# Minibinder variants against a MarR family regulator

The target is a DNA-binding MarR family transcriptional regulator from the Terrabacteria group.

Target sequence: MSYTEALEIREILQHLVRDFGLLQREGSECCGITVLQSHIIYELDKNPRISLIDLAEKLSMDTGMLSRQINKVVELGYVSRIPDPNDRRYVVLSLTEEGQVKAKEISGEMNKYIGQILEFIPNDKKNQVIDSLQILLSAMKVNGGSGCCTTIK

Starting binder sequence: GFSIADAGLYFLLAVLRGRIDVRDALRPFLIPGVEEIESQEDLEEVKRLLRRYLRRFQRRIGRRPVSIQDAAYLLEEANEEFLRRKRRRRGEPQ

A model of the two together, with the target as the first chain:
């Protein structure tokens, strides 16, 4: 009964995933870092003093891969490993002062890019777009869906 | 079935099957050295490395989805190895 609606939403989401992978690029380009590195910096600004495992969950990324990227952003001077204040046997991740400045630059460029997109949306439709996206995101969180794995032979 | 959680896998499969040029896959992530992929032979080498790294990764993670962030990492890793091998073939002094 809602096959046509499901197909339309699926096509929209597929296009959004492809195209909005580029959104973080606009925030990263000013700053001489990869898009993945900018995601790391952005999340650490929001969640300081977080473990590698918890950060990997927030980024939907393998912990081993994240660990290697963390080494790169530490070498760049944006991230530090510090002892966990609650258990000094463990380490958590946080931004350095330079990393905090970088996070603000990234966020500013992302907001500038989004502002430019908003200029192309009719004013009387902007709230409708925002509301629709929020509804979709909320439905996706409640459903908690996950895909079936596909392997390469 | 499509899942947003597996968006990275579908993206990488498109690259490996030739529907997305490797260079067009690297550039949006700001992965450096895209200009060093000059020939069809270079393109095929990067794709072979990417396939190998994706297979190894999937064996390690089992049924866990491959995210866009995982895909970005695998692309970066494949390109870094390609660049390392290409420099070695040219005998660059370093």
């Amino acid at each position: 009964m809602s096959y046509t609606e499901a197909l339309e939403i699926r096509e929209i989401l597929q296009h959004l995933v492809r195209d909005f992978g580029l959104l973080q690029r606009e925030g990263s380009e000013c700053c001489g870092i990869t898009v993945l590195q900018s995601h790391i910096i952005y999340e650490l600004d929001k969640n300081p003093r977080i473990s590698l495992i918890d950060l990997a969950e927030k980024l939907s990324m393998d912990t081993g891969m994240l660990s290697r990227q963390i080494n790169k952003v530490v070498e760049l001077g944006y991230v530090s490993r510090i002892p966990d204040p609650n258990d000094r046997r463990y380490v958590v991740l946080s931004l350095t002062e330079e990393g905090q400045v970088k996070a603000k630059e990234i966020s500013g460029e992302m907001n500038k890019y989004i502002g430019q997109i908003l200029e192309f949306i009719p004013n009387d439709k902007k709230n409708q777009v925002i509301d629709s996206l929020q509804i979709l995101l909320s439905a996706m969180k409640v459903n908690g869906g996950s895909g079936c794995c596909t392997t390469i032979k | 079935g499509f899942s947003i959680a597996d968006a990275g896998l579908y993206f990488l499969l498109a690259v490996l099957r030739g529907r997305i040029d490797v260079r067009d896959a690297l550039r949006p992530f700001l992965i450096p050295g895209v200009e060093e992929i000059e020939s069809q032979e270079d393109l095929e080498e990067v794709k072979r490395l990417l396939r190998r790294y994706l297979r190894r990764f999937q064996r390690r993670i089992g049924r866990r989805p491959v995210s866009i962030q995982d895909a970005a990492y695998l692309l970066e890793e494949a390109n870094e190895e390609f660049l390392r091998r290409k420099r070695r073939r040219r005998g660059e002094p370093q």

All structures and mutation effects described here are computed, and none is measured in the laboratory.

## 1. Position 30

What does L to A at position 30 do to the starting binder, the first parent?

Prediction: The candidate scores below the parent. The binder's loop residue L30 rests against target R25, S28, E29 and V35, and with alanine no reliable complex emerges. In this background, the longer side chain may help seat the loop.

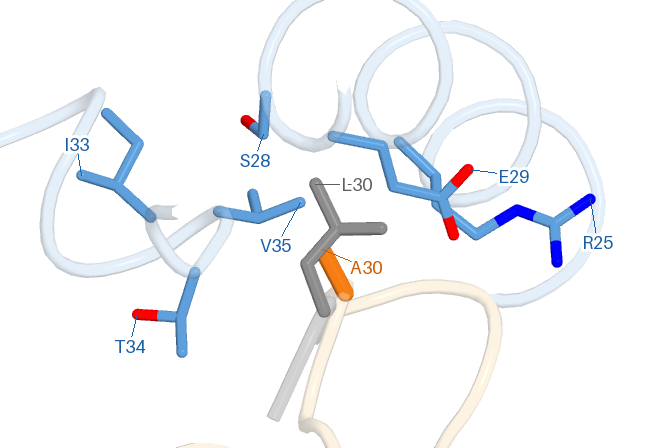
L to A at position 30, with the old side chain gray, the new one orange, and target R25, S28, E29 and V35 among the residues in blue. Throughout, dashed lines are the polar contacts of just the one model drawn; the text follows the consensus of the predictions, so the two can differ.

## 2. Positions 2, 9 and 60

How do F to R at position 2, L to W at position 9 and R to K at position 60 fare together?

Prediction: Predicted binding is reduced. Of these binder residues, only R60 in helix 3 has a steady target contact, a salt bridge to D62. Lysine keeps the charge, but the candidate cannot be placed confidently, and no single mutation can be blamed.

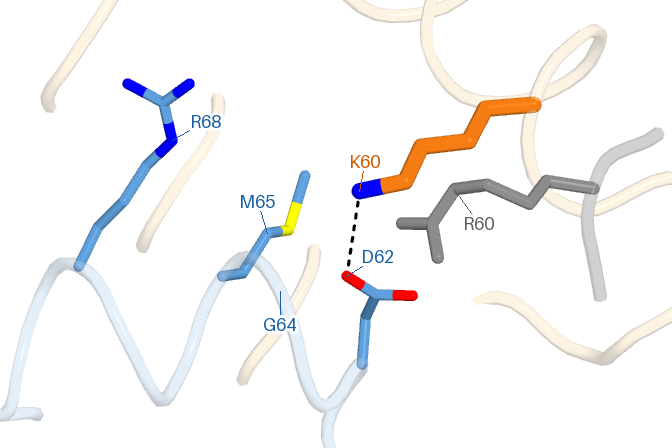
R to K at position 60, with target D62, M65 and R68.

## 3. Position 60

What follows from R to I at position 60?

Prediction: The candidate is predicted to bind more weakly. Its placement is uncertain, but isoleucine cannot form a salt bridge with target D62, a plausible reason for the loss.

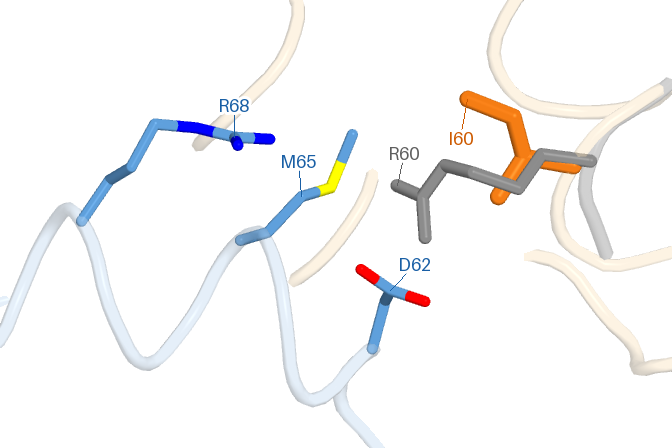
R to I at position 60, overlaid on the parent's pose, with target D62, M65 and R68.

## 4. Position 58

How does Q to E at position 58 compare with the parent?

Prediction: It underperforms in silico. Binder Q58 in helix 3 has no consistent target contact, and the negatively charged variant has no dependable pose. The contacts do not explain this result.

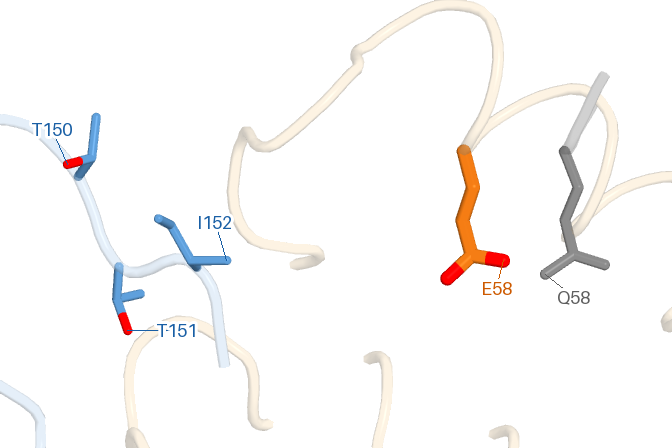
Q to E at position 58, with target T150, T151 and I152.

## 5. Positions 9, 16 and 73

What comes of combining L to M at position 9, L to F at position 16 and Y to L at position 73?

Prediction: The combination scores below the parent. Binder L9 and L16 in helix 1 lack steady contacts, whereas Y73 in helix 4 lies against target M61, M65, R68 and Q69 and hydrogen bonds to R68. Losing the ring may matter, but three mutations and an uncertain pose leave the cause open.

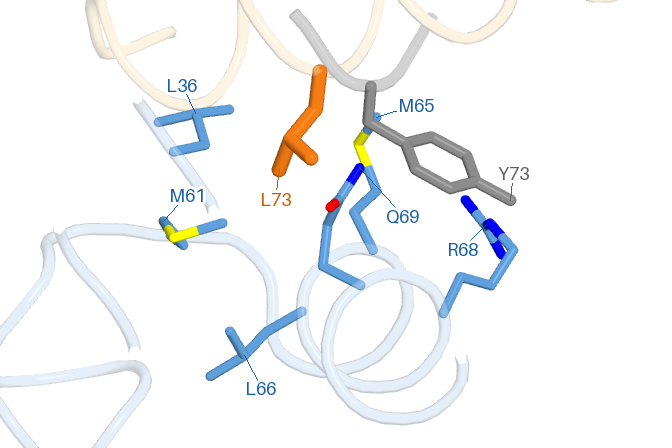
Y to L at position 73, with target M61, M65, R68 and Q69.

## 6. Position 28

What is the effect of P to F at position 28?

Prediction: Predicted binding is improved, and this candidate becomes the parent. In binder helix 2, proline touches only target L22. Phenylalanine reaches G21, L22 and R25, and its backbone hydrogen bonds to R25. The broader side chain, or release from proline's backbone constraints, may account for the gain.

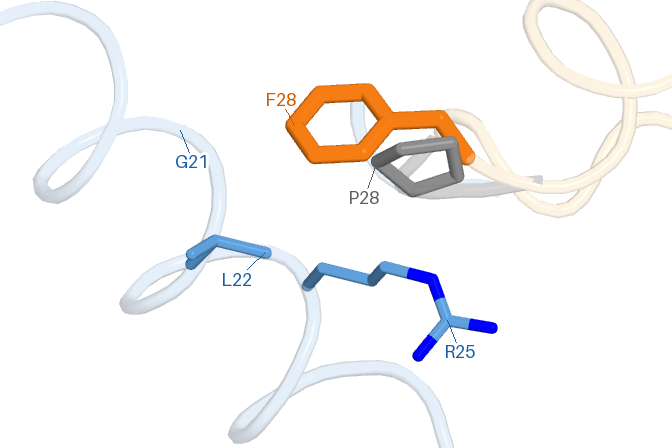
P to F at position 28, with target G21, L22 and R25.

## 7. Position 30

What does L to A at position 30 do to this parent?

Prediction: The candidate outperforms the parent in silico and replaces it. Alanine meets target E29 and T34, where leucine meets R25, S28, E29 and V35. Binder F28 also loses its contact with target L22 and its hydrogen bond to R25, so the contacts offer no clear reason for the gain. Since the same mutation scores lower in candidate 1, its effect appears to depend on position 28.

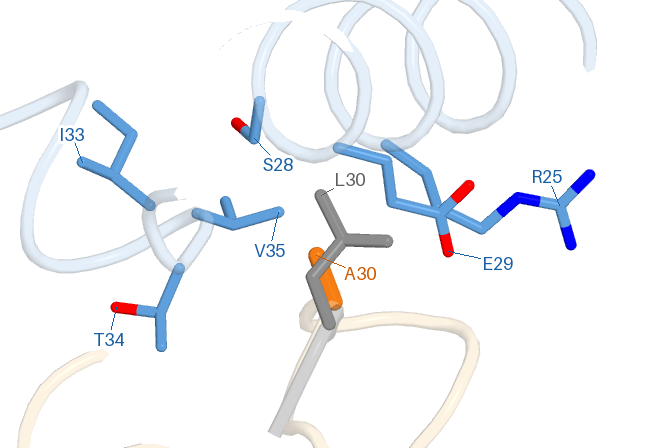
L to A at position 30, with target R25, S28, E29, T34 and V35.

## 8. Position 72

How does the binder respond to A to W at position 72?

Prediction: Predicted binding is greatly reduced. Binder A72 in helix 4 just grazes target L36, and the tryptophan variant yields no trustworthy complex. There is probably too little room for so large a ring.

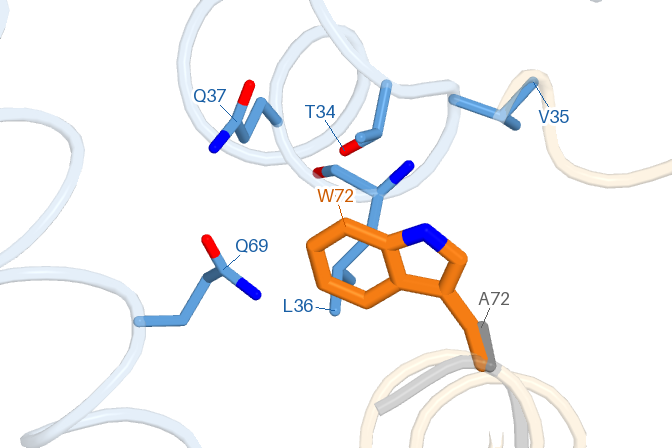
A to W at position 72, overlaid on the parent's pose, with target T34, V35, L36 and Q37.

## 9. Position 73

Where does Y to F at position 73 rank?

Prediction: Predicted binding is essentially unchanged, and the parent keeps tyrosine. Phenylalanine gives up the hydrogen bond to target R68 but still lies against M61, M65, R68 and Q69, adding L36. A close approach between the positive charges of binder R60 and target R68 also disappears. The ring seems to matter more than its hydroxyl.

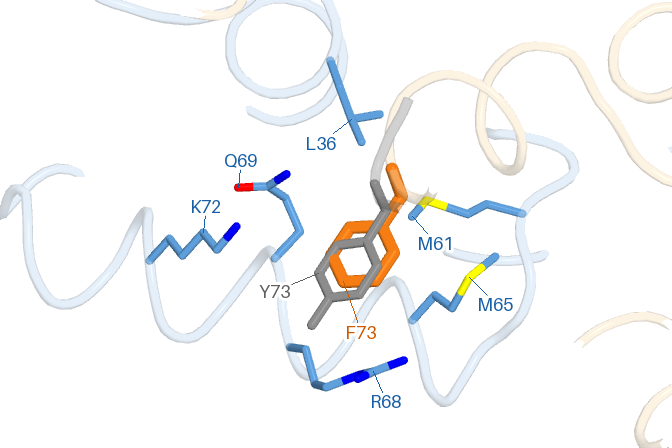
Y to F at position 73, with target L36, M61, M65, R68 and Q69.

## 10. Positions 9, 10 and 29

What happens with L to I at position 9, Y to W at position 10 and F to I at position 29?

Prediction: The candidate scores below the parent. Neither helix 1 position engages the target steadily, before or after. In helix 2, I29 keeps both the packing and the backbone hydrogen bond with target V35, while binder F28 and I31 gain contacts with target G21 and T34, respectively. Nothing in these contacts explains the decline.

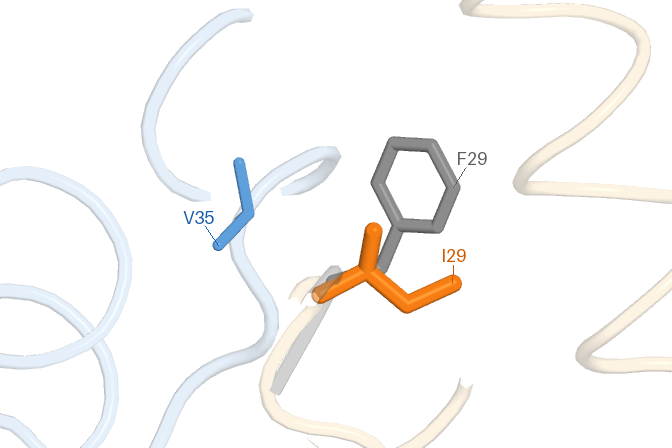
F to I at position 29, with target V35.

## 11. Position 70

What results from D to K at position 70?

Prediction: The candidate is predicted to bind far more weakly. Binder D70 in helix 4 hydrogen bonds to the backbone of target D62 and sits against M65. With lysine, no reliable pose is found. This longer, positive side chain cannot accept a hydrogen bond and probably fits the site poorly.

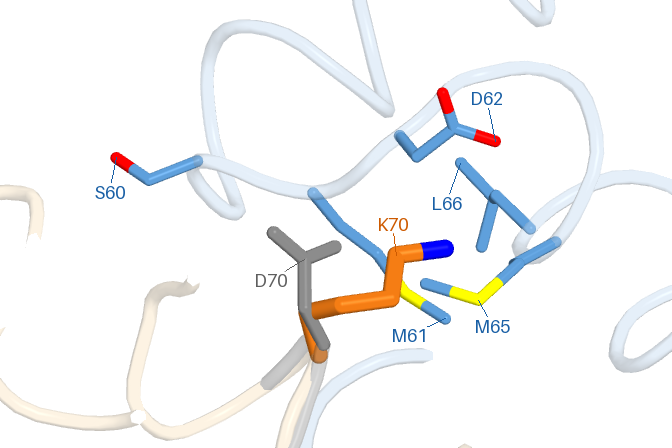
D to K at position 70, overlaid on the parent's pose, with target M61, D62 and M65.

## 12. Position 28

How does F to I at position 28 fare?

Prediction: It underperforms the parent in silico. The parent's F28 only brushes target G21, R25 and V35. Isoleucine settles against G21 and the binder shifts, with its I4 gaining target M140 and its A30 losing target E29. The ring may help orient the binder despite its light contact.

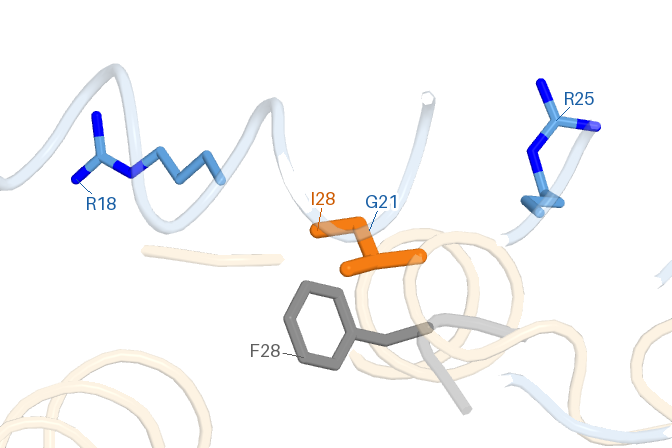
F to I at position 28, with target R18, G21 and R25.

## 13. Position 30

What is the outcome of A to W at position 30?

Prediction: Predicted binding is reduced. Tryptophan gives up alanine's contact with target E29, spreads across Q24, S28, T34, V35 and M110, and hydrogen bonds to the Q24 backbone. Binder I4, R27 and F28 gain contacts too. The cause of the drop is unclear, but a more extensive interface need not score higher.

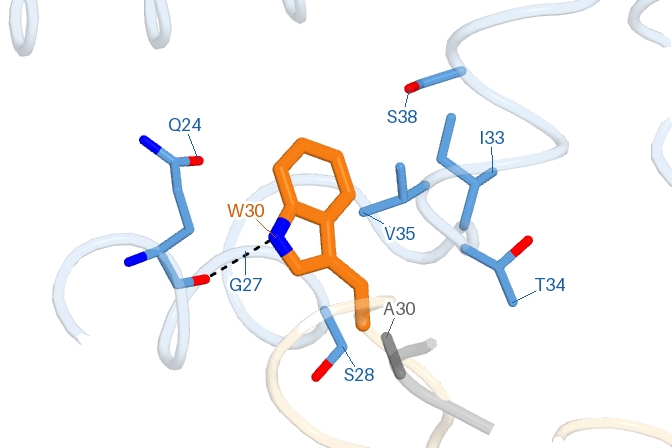
A to W at position 30, with target Q24, S28, T34 and V35.

## 14. Positions 6, 57 and 69

How do D to N at position 6, F to H at position 57 and Q to M at position 69 perform together?

Prediction: The candidate is predicted to bind more tightly and becomes the parent. Binder loop position 6 still lacks steady contacts, and H57 in helix 3 keeps those with target D62 and M65. In helix 4, M69 retains target L36 and M61 and adds H39. Methionine may suit this largely nonpolar patch better than glutamine, though the gain cannot be assigned to one mutation.

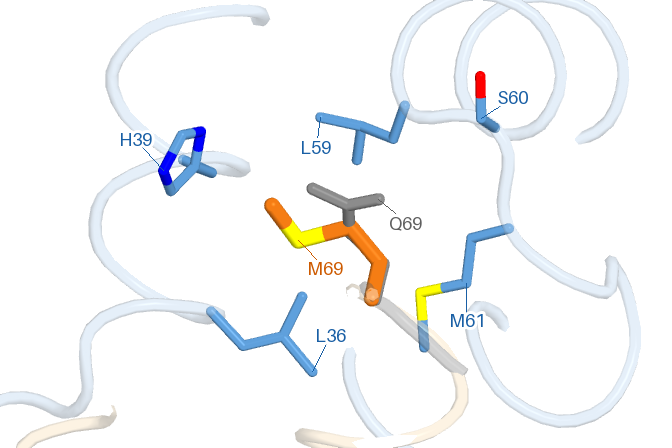
Q to M at binder position 69, with target L36, H39 and M61.

## 15. Position 76

What does E to L at position 76 change?

Prediction: The candidate scores below the parent. Binder E76 in helix 4 hydrogen bonds to target Q69 and forms a salt bridge with K72. Leucine merely skims target Q69, so the lost polar interactions are the likely cause.

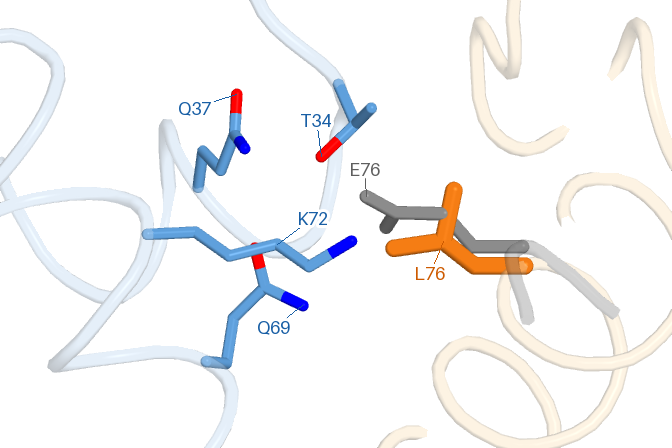
E to L at position 76, with target Q69 and K72.

## 16. Position 70

How does D to M at position 70 compare?

Prediction: Weaker binding is predicted. Methionine preserves the contacts with target M61 and M65 but loses the hydrogen bond to the D62 backbone. Together with candidate 11, this suggests that the site favors a short hydrogen bond acceptor.

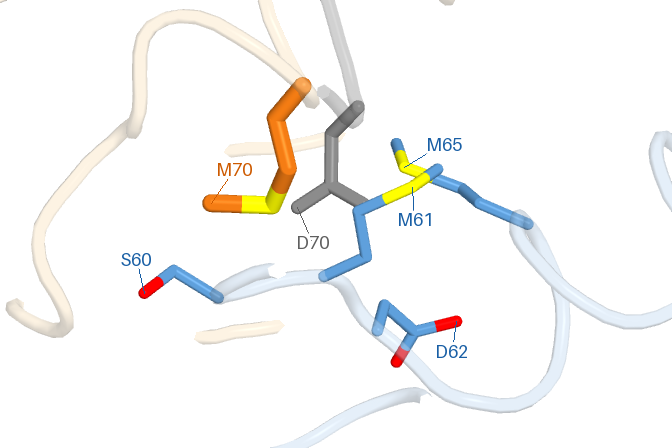
D to M at position 70, with target M61, D62 and M65.

## 17. Positions 60, 70 and 73

What follows from R to E at position 60, D to P at position 70 and Y to L at position 73?

Prediction: The candidate scores far below the parent. Binder E60 puts a negative charge beside target D62 in place of a salt bridge. P70 retains only target M61 and may strain helix 4, while L73 trades target R68 and Q69 for L66. The binder shifts, losing contacts at A30 and H57 while gaining others, including a salt bridge from its R56 to target D62. Any of the three mutations could contribute.

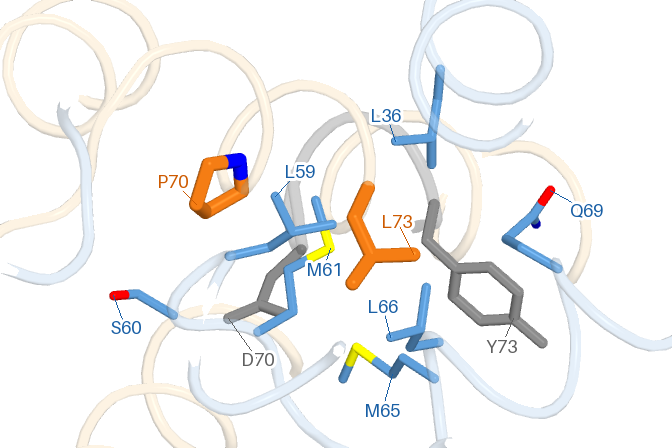
Y to L at position 73 and D to P at position 70, with target L36, M61, M65 and L66.

## The best design and what the target favors

Candidate 14 is the best overall and scores far above the start. It carries P to F at position 28, L to A at position 30, D to N at position 6, F to H at position 57 and Q to M at position 69.

Final binder sequence: GFSIANAGLYFLLAVLRGRIDVRDALRFFAIPGVEEIESQEDLEEVKRLLRRYLRRHQRRIGRRPVSIMDAAYLLEEANEEFLRRKRRRRGEPQ

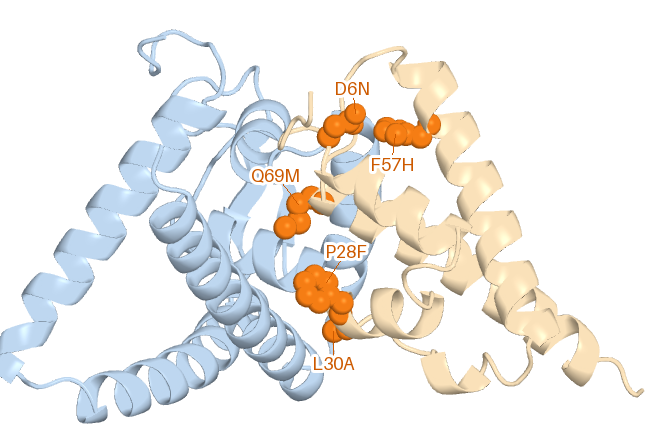
The final complex, with the target pale blue, the binder pale orange and the side chains that differ from the start as orange spheres.

Binder helix 4 carries much of this confidently modelled interface. The predictions favor an aromatic ring at 73, which joins M69 and L74 in covering the nonpolar patch of target L36, M61 and M65. Around it they favor matched polar groups: aspartate at 70 for the backbone of target D62, arginine at 60 for its charge, and glutamate at 76 for target Q69 and K72. Binder H57 also contacts target D62 and M65, E80 pairs with target K72, and S67 hydrogen bonds to the backbone of target S60.

At a second patch, binder F29 bonds backbone to backbone with target V35. Here the predictions favor phenylalanine at 28 and, with that ring present, alanine at 30. They disfavor tryptophan at 30 or 72, isoleucine at 28, glutamate at 58, lysine at 70, and nonpolar replacements for the charged residues at 60, 70 and 76.